# Side-chain changes in a minibinder against a HicB family protein

A glutamate on a loop sets a negative charge right beside the nonpolar surface at this site on the target, a HicB family protein from Bacillota. Next to it lie a strand and a helix that mixes hydrophobic and charged side chains.

Target sequence: MKVMYPALFEKEDSRYNVTFPDLPEAITCGDTLEQAIEMAKECLGLCLDVRKENKEEIPVMSDPSRINCANGTFVMMIEFDSIDFNKRYNKKAIRKNVTIPAWLNELAEEKNVNFSNVLQNALMKKLNI

Starting binder sequence: SRVKPVVEHYARMMSEEDQEEVFAYLDAGGDDNIDALLRFLEQFRDKYPKVYERLKMVLEKRQ

Predicted starting complex, target first:
Amino acid sequence: MKVMYPALFEKEDSRYNVTFPDLPEAITCGDTLEQAIEMAKECLGLCLDVRKENKEEIPVMSDPSRINCANGTFVMMIEFDSIDFNKRYNKKAIRKNVTIPAWLNELAEEKNVNFSNVLQNALMKKLNI
Amino acid sequence: SRVKPVVEHYARMMSEEDQEEVFAYLDAGGDDNIDALLRFLEQFRDKYPKVYERLKMVLEKRQ
Repeated sequence: MKVMYPALFEKEDSRYNVTFPDLPEAITCGDTLEQAIEMAKECLGLCLDVRKENKEEIPVMSDPSRINCANGTFVMMIEFDSIDFNKRYNKKAIRKNVTIPAWLNELAEEKNVNFSNVLQNALMKKLNI
Repeated sequence: SRVKPVVEHYARMMSEEDQEEVFAYLDAGGDDNIDALLRFLEQFRDKYPKVYERLKMVLEKRQ
């Protein structure tokens, strides 16, 4: 799932301050514009993840055309991709109980197959990721 | 929990010395108790007021 939120960038001295009108807690900065954009993407994802874990409201984004930019500020749309975020930040292993035919289990064990690896690869293929 | 990555994100805005202190606290399991973590972070309130206020806002939502 991909969502976007407008972020306000303000250059102050030698760095960029970043805020999100829709997410008051999402404040960060960077020493260059490129760094500030990357910090904004990470900040957005972490803050949304905390809200989701706490079952809090995920706001609808503000209309970027209605955001008033003061002198020295500008708006950029920052994307959050939940699949990409989870691949990076949600690596906890979850135990699943499964059953397979005994003959298949014996062959797999004889060949020292990594069941978890095989299962993960098959799931990623099934999900096209 | 995901408390540790949030603290690490904002700690990168601190000096290297202060970052090391925060990371050491987190590595010792300091993110297990949010109230204790907030008390630990209070030492940075005057030096990094914006960082502290952002961390407080995000961490209090976890309680």

That glutamate is target E25. The 63-residue binder meets it with helix 4, which also reaches target I27, V50 and E56. Binder helix 1 lies against target T28 and C29 on the strand and M39, E42, C43, L46 and D49 on the helix.

All structures and shifts in binding described here are computed, and none is measured. Each step is compared with the incumbent, the best design up to that point.

## Step 1: P5V and M13L

Together, P5V and M13L in helix 1 are predicted to be harmless but no help, so the starting design remains the incumbent. Binder P5 only grazes target L46, while binder M13 rests on target T28 and C29. The variant cannot be placed reliably on the target, so its contacts offer no explanation.

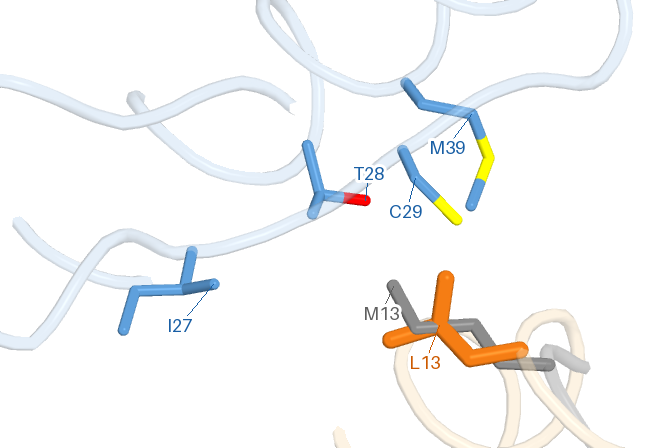
M13L beside target I27, T28, C29 and M39, with the old side chain gray, the new one orange and target residues blue. Here and below, any dashes link polar atoms that lie close in one sampled model; the discussion ignores those that don't recur across predictions.

## Step 2: R54A and K61R

R54A and K61R in helix 4 are expected to enhance affinity greatly, and both are carried forward. Binder R54 lay against target I27, and the much smaller alanine meets both I27 and E25. Binder R61 keeps the lysine's salt bridges to target E25 and E56 and its backbone hydrogen bond to target N54. It adds packing against target V50, R51 and E56, although R51 remains a nearby like charge.

Elsewhere, binder R2 gains contact with target Y89 and binder M13 with target I27, while binder Y10 loses its hydrogen bond to the I27 backbone. Alanine may let the helix sit closer while arginine covers more surface, but their shares cannot be separated here.

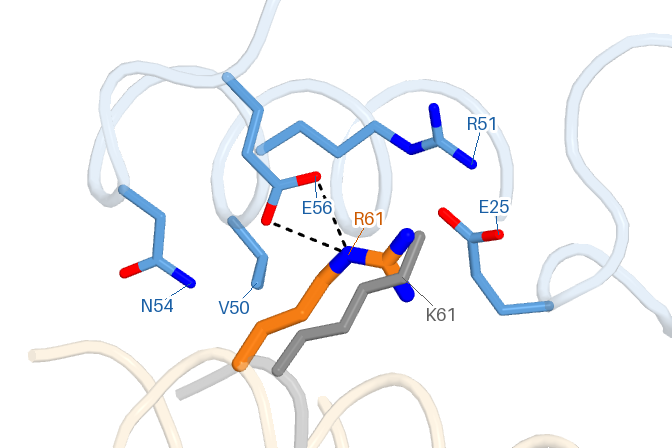
K61R among target E25, V50, R51, N54 and E56.

## Step 3: R12L and R61Q

The pairing of R12L in helix 1 with R61Q in helix 4 is strongly disfavored by the calculation. Binder L12 touches target M39, as the arginine did. Binder Q61 loses the salt bridges to target E25 and E56 and only skims the surrounding surface. Giving up those charge pairs without a replacement is a plausible cost, though R12L may contribute.

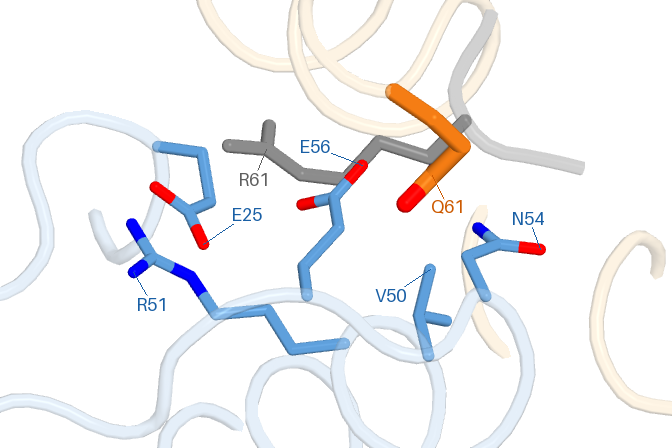
R61Q with target E25, V50, R51, N54 and E56.

## Step 4: A54G and M57E

With A54G and M57E in helix 4, the design is far less likely to bind, by the model. Binder G54 retains little of alanine's contact with target E25 and I27. Binder M57 covered target P24 and E25, whereas glutamate meets only E25. Glycine tends to loosen a helix, and the new acid may repel E25, so either change could be responsible.

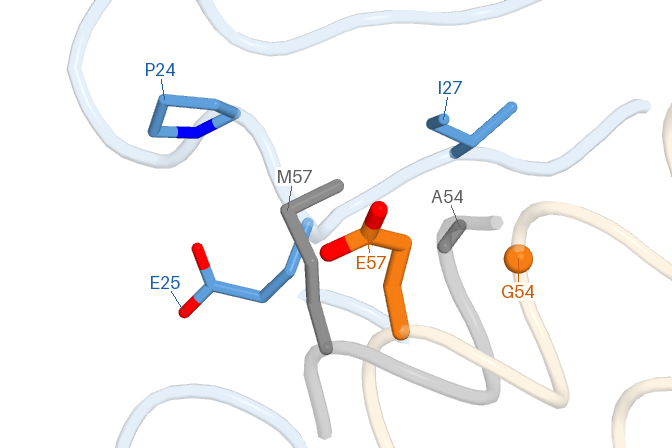
M57E and A54G beside target P24, E25 and I27.

## Step 5: R2K and A54G

Combining R2K in helix 1 with A54G is expected to reduce affinity. Binder R2 forms a salt bridge with target D49, lies against target Y89 and hydrogen-bonds to that tyrosine's backbone. Lysine keeps the charge but merely brushes target E53, and binder G54 again makes little contact. The predicted loss is smaller than in step 4, which shares A54G, hinting that M57E costs more than R2K.

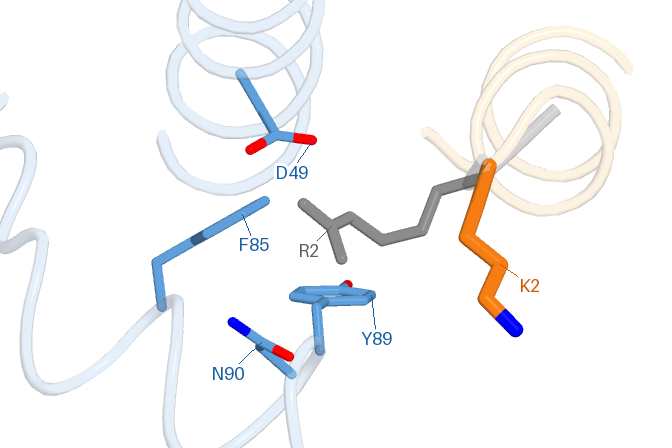
R2K near target D49, F85, Y89 and N90.

## Step 6: R61E and R62A

R61E and R62A, at the end of helix 4, leave predicted binding about the same, and the incumbent stays. Binder E61 trades the salt bridges with target E25 and E56 for one with target R51, and now sits near the like charge of E25. Binder A62 gives up arginine's bridges to target D49 and E53 and most of its contact with target V50.

The contacts do not fully explain why so many losses are tolerated. The new pairing with target R51 may compensate, or binder R62 may contribute less than its bridges suggest.

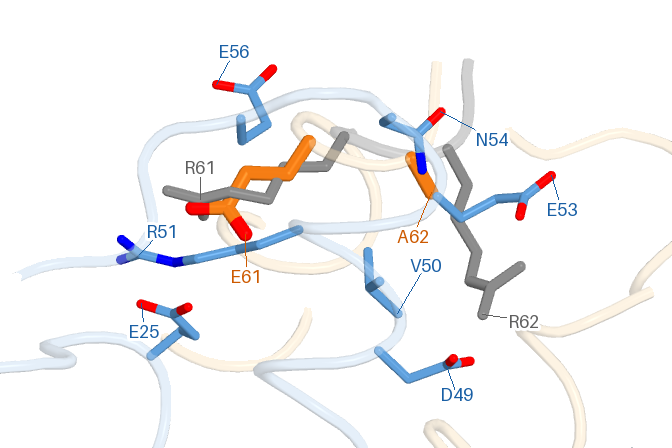
R61E and R62A with target E25, D49, V50, R51, E53 and E56.

## Step 7: M13R and R62N

M13R in helix 1 and R62N in helix 4 are together predicted to be very harmful. Binder M13 lies along target I27, T28 and C29. Arginine keeps only C29 of these and reaches target M39, forming a salt bridge to target D31 and a hydrogen bond to target Q35. Binder N62 loses arginine's bridges and hardly reaches the target.

Since a similar loss at position 62 is tolerated in step 6, suspicion falls on M13R, whose new polar contacts may not repay the lost strand packing. The change is not isolated, however.

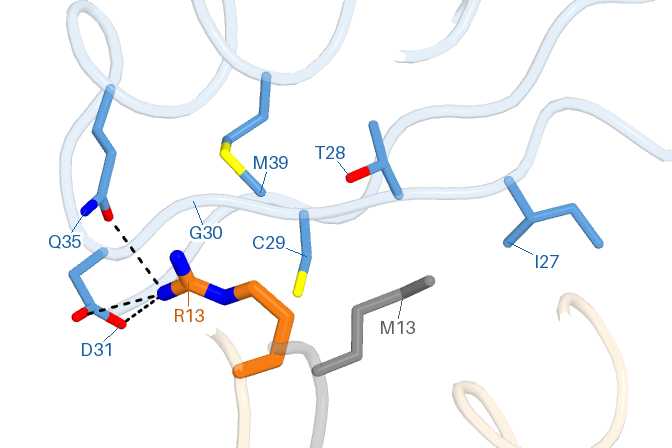
M13R with target I27, T28, C29, D31, Q35 and M39.

## Step 8: A54Y

On its own, A54Y is expected to reduce affinity sharply. The binder's tyrosine touches target I27 but not E25. The disturbance also spreads: binder M13 leaves target I27, and binder V58 leaves target E25 and V50. The ring probably needs more room than the site offers and displaces helix 4.

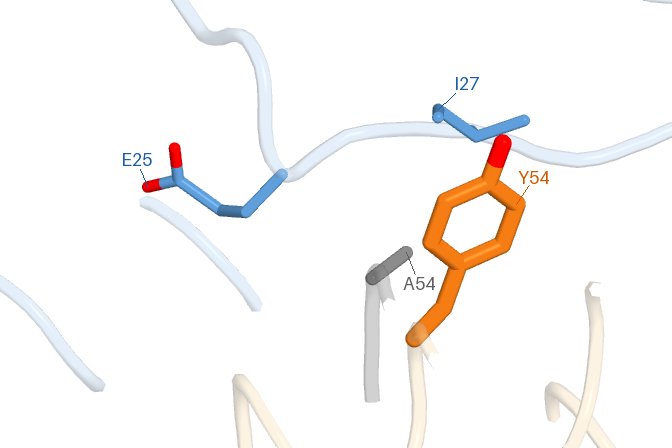
A54Y beside target E25 and I27.

## Step 9: R61N

The single change R61N is disfavored by the calculation. Binder N61 keeps the backbone hydrogen bond to target N54, and it touches and hydrogen-bonds to target E56. The salt bridges are gone, as is packing against target V50 and R51. A short, neutral amide apparently cannot replace arginine's reach and charge.

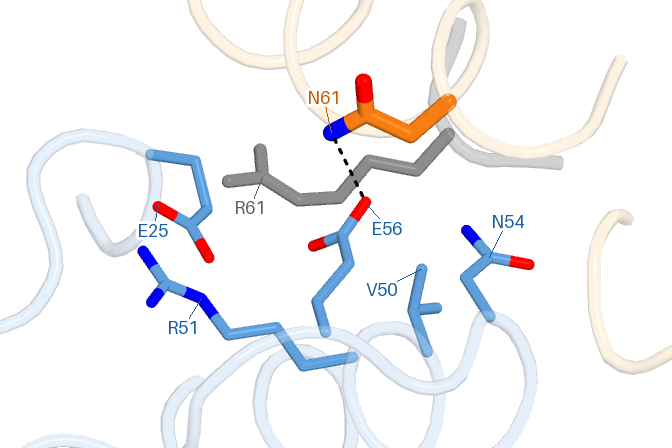
R61N among target E25, V50, R51, N54 and E56.

## Step 10: H9F and M13K

H9F and M13K, both in helix 1, make binding much less likely in the model. Binder F9 fills histidine's place against target M39, E42, C43 and L46 but cannot make its hydrogen bonds to target T28 and E42. Binder K13 stays on target C29 and bonds to its backbone, leaving I27 and T28. Lost hydrogen bonds, lost strand packing or both could account for the result.

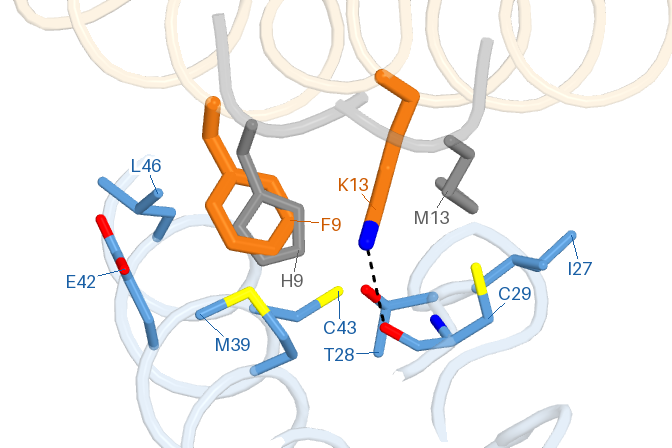
H9F and M13K with target I27, T28, C29, M39, E42, C43 and L46.

## Step 11: A54T

A54T is predicted to do considerable harm. Although larger than alanine, the binder's threonine makes only glancing contact with target E25 and I27. Binder M13 also loses target I27, and binder R61 no longer lies against target R51. A branch so near the backbone suits helices poorly and may prevent a close fit.

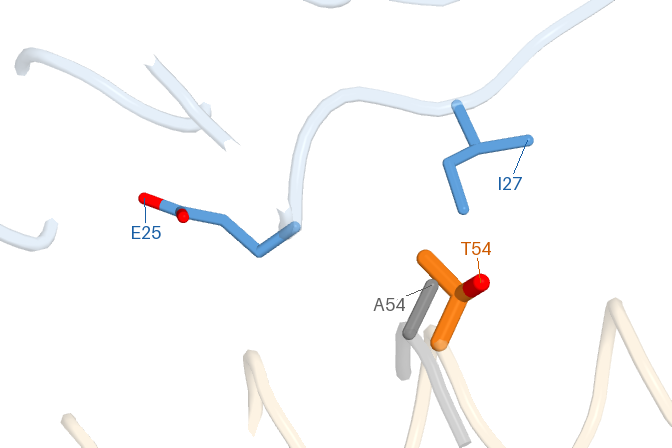
A54T next to target E25 and I27.

## Step 12: H9Q

H9Q is neither favored nor disfavored by the calculation, and the incumbent keeps histidine. Binder Q9 lacks the hydrogen bonds to target T28 and E42 and only skims the target helix, while binder R2 gains a salt bridge to target E53. These contacts do not readily explain a tie. It does caution against blaming step 10 on lost hydrogen bonds alone.

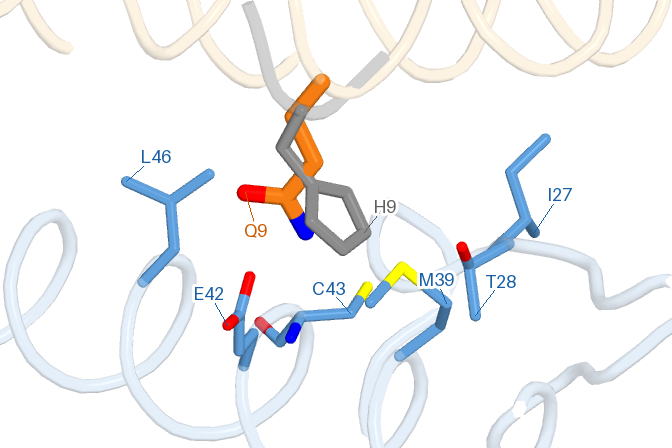
H9Q with target T28, M39, E42, C43 and L46.

## Step 13: A54Q

For A54Q, the model expects a large drop in affinity. Binder Q54 touches target I27 but loses E25, and binder M13 again leaves I27. Binder Y10 regains its hydrogen bond to the I27 backbone, evidently without making up the difference. Glutamine is comfortable in helices, so size or polarity is the likelier problem.

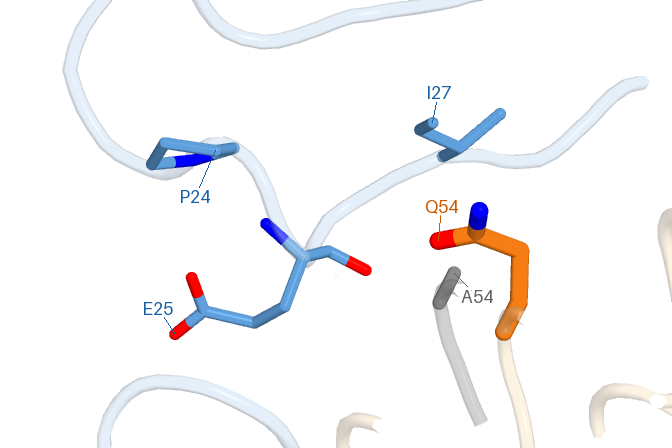
A54Q beside target P24, E25 and I27.

## Step 14: V51M and V58W

V51M and V58W in helix 4 are heavily disfavored by the calculation. Binder V51 grazes target I27, and methionine there finds no lasting contact. Binder W58 keeps valine's partners, target E25 and V50, adds target L46 and C47, and hydrogen-bonds to the E25 backbone.

Meanwhile, binder V6 loses target L46 and binder M13 loses target I27. Tryptophan may gain its contacts at the expense of helix 1, although V51M could also disturb the binder's own packing.

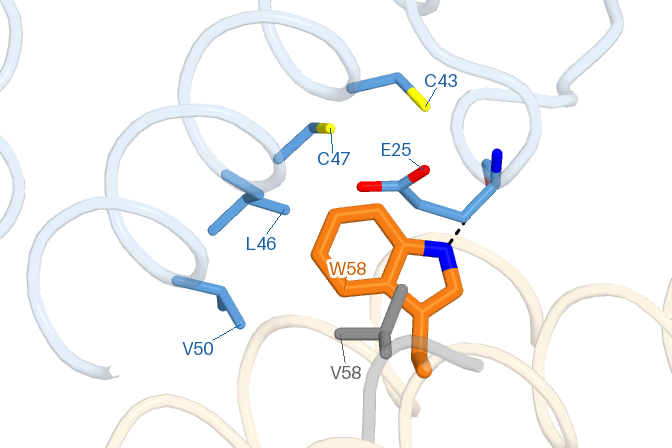
V58W among target E25, C43, L46, C47 and V50.

## Step 15: R62M

R62M is predicted to be helpful and joins the incumbent. Binder M62 keeps the contact with target V50 while giving up the salt bridges to target D49 and E53, and binder V6 loses target L46. No new contact explains the gain. Exposed salt bridges are often worth little, and methionine may be a better nonpolar partner for V50, with reach that alanine and asparagine lack.

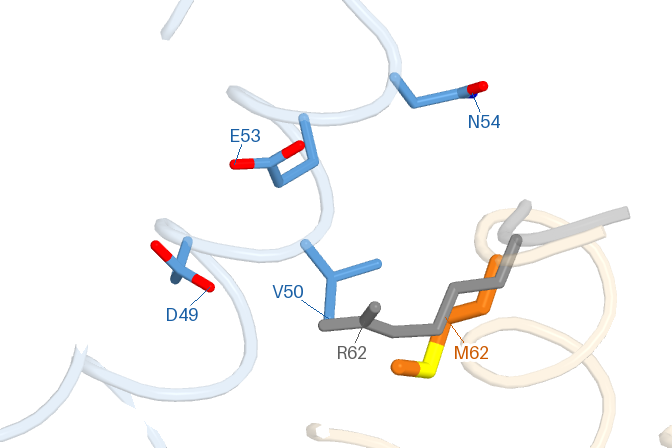
R62M near target D49, V50, E53 and N54.

## Step 16: A54N

Against the new incumbent, A54N is expected to reduce affinity and is not kept. The binder's asparagine still meets target E25 and I27, and helix 1 even gains packing against target T28 and L46, so lost contacts are not the explanation. Fitting a larger, polar group into a space suited to a methyl may be the cost.

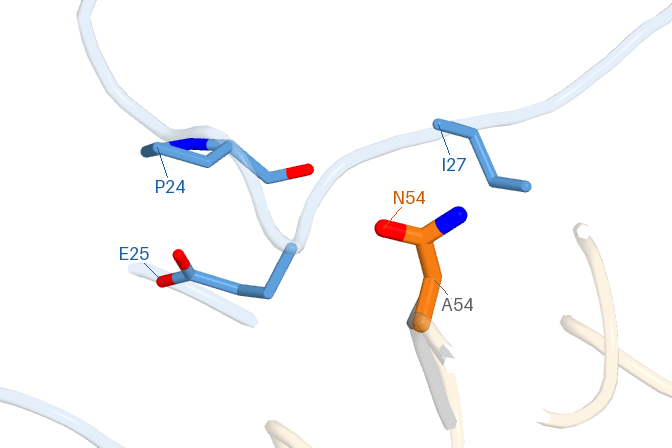
A54N beside target P24, E25 and I27.

## The design with R54A, K61R and R62M

The best design overall carries R54A, K61R and R62M. It is strongly favored over the start by the calculation, and its interface is modelled with confidence.

Final binder sequence: SRVKPVVEHYARMMSEEDQEEVFAYLDAGGDDNIDALLRFLEQFRDKYPKVYEALKMVLERMQ

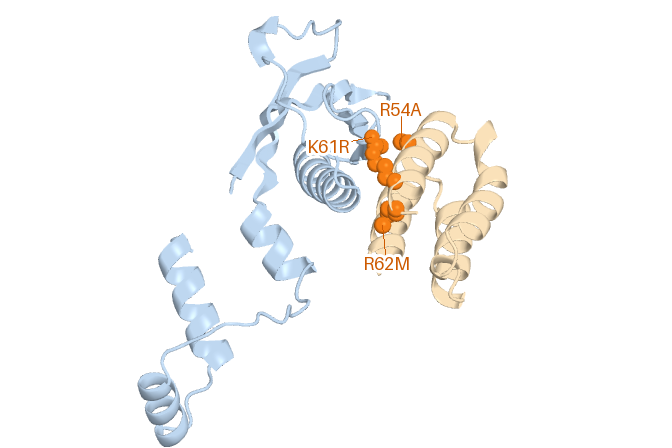
The whole final complex, with the target pale blue, the binder pale orange and the side chains that differ from the start as orange spheres.

## What this target wants from a binder

On binder helix 4, the predictions most clearly favor alanine at position 54, facing target E25 and I27. Tyrosine, threonine, glutamine and asparagine are each disfavored there, as are both pairs containing glycine. At binder position 61, they favor arginine bridging target E25 and E56 over a neutral amide, although glutamate paired with target R51 is tolerated alongside R62A. At binder position 62, they prefer methionine to arginine against target V50. Binder M57 and V58 complete this face, and variants with an acid at 57 or tryptophan at 58 fare poorly in the model, each with a second change.

On binder helix 1, the favored design has R2 paired with target D49 and M13 lying across target I27, T28 and C29. Both pairs that put a positive charge at position 13 are predicted to be very harmful. Binder position 9 accepts histidine or glutamine.

Overall, the predictions favor a close, nonpolar fit over the target's strand and V50, with a long charged side chain reaching its loop acids. They argue against adding bulk or polar contacts that disturb that fit.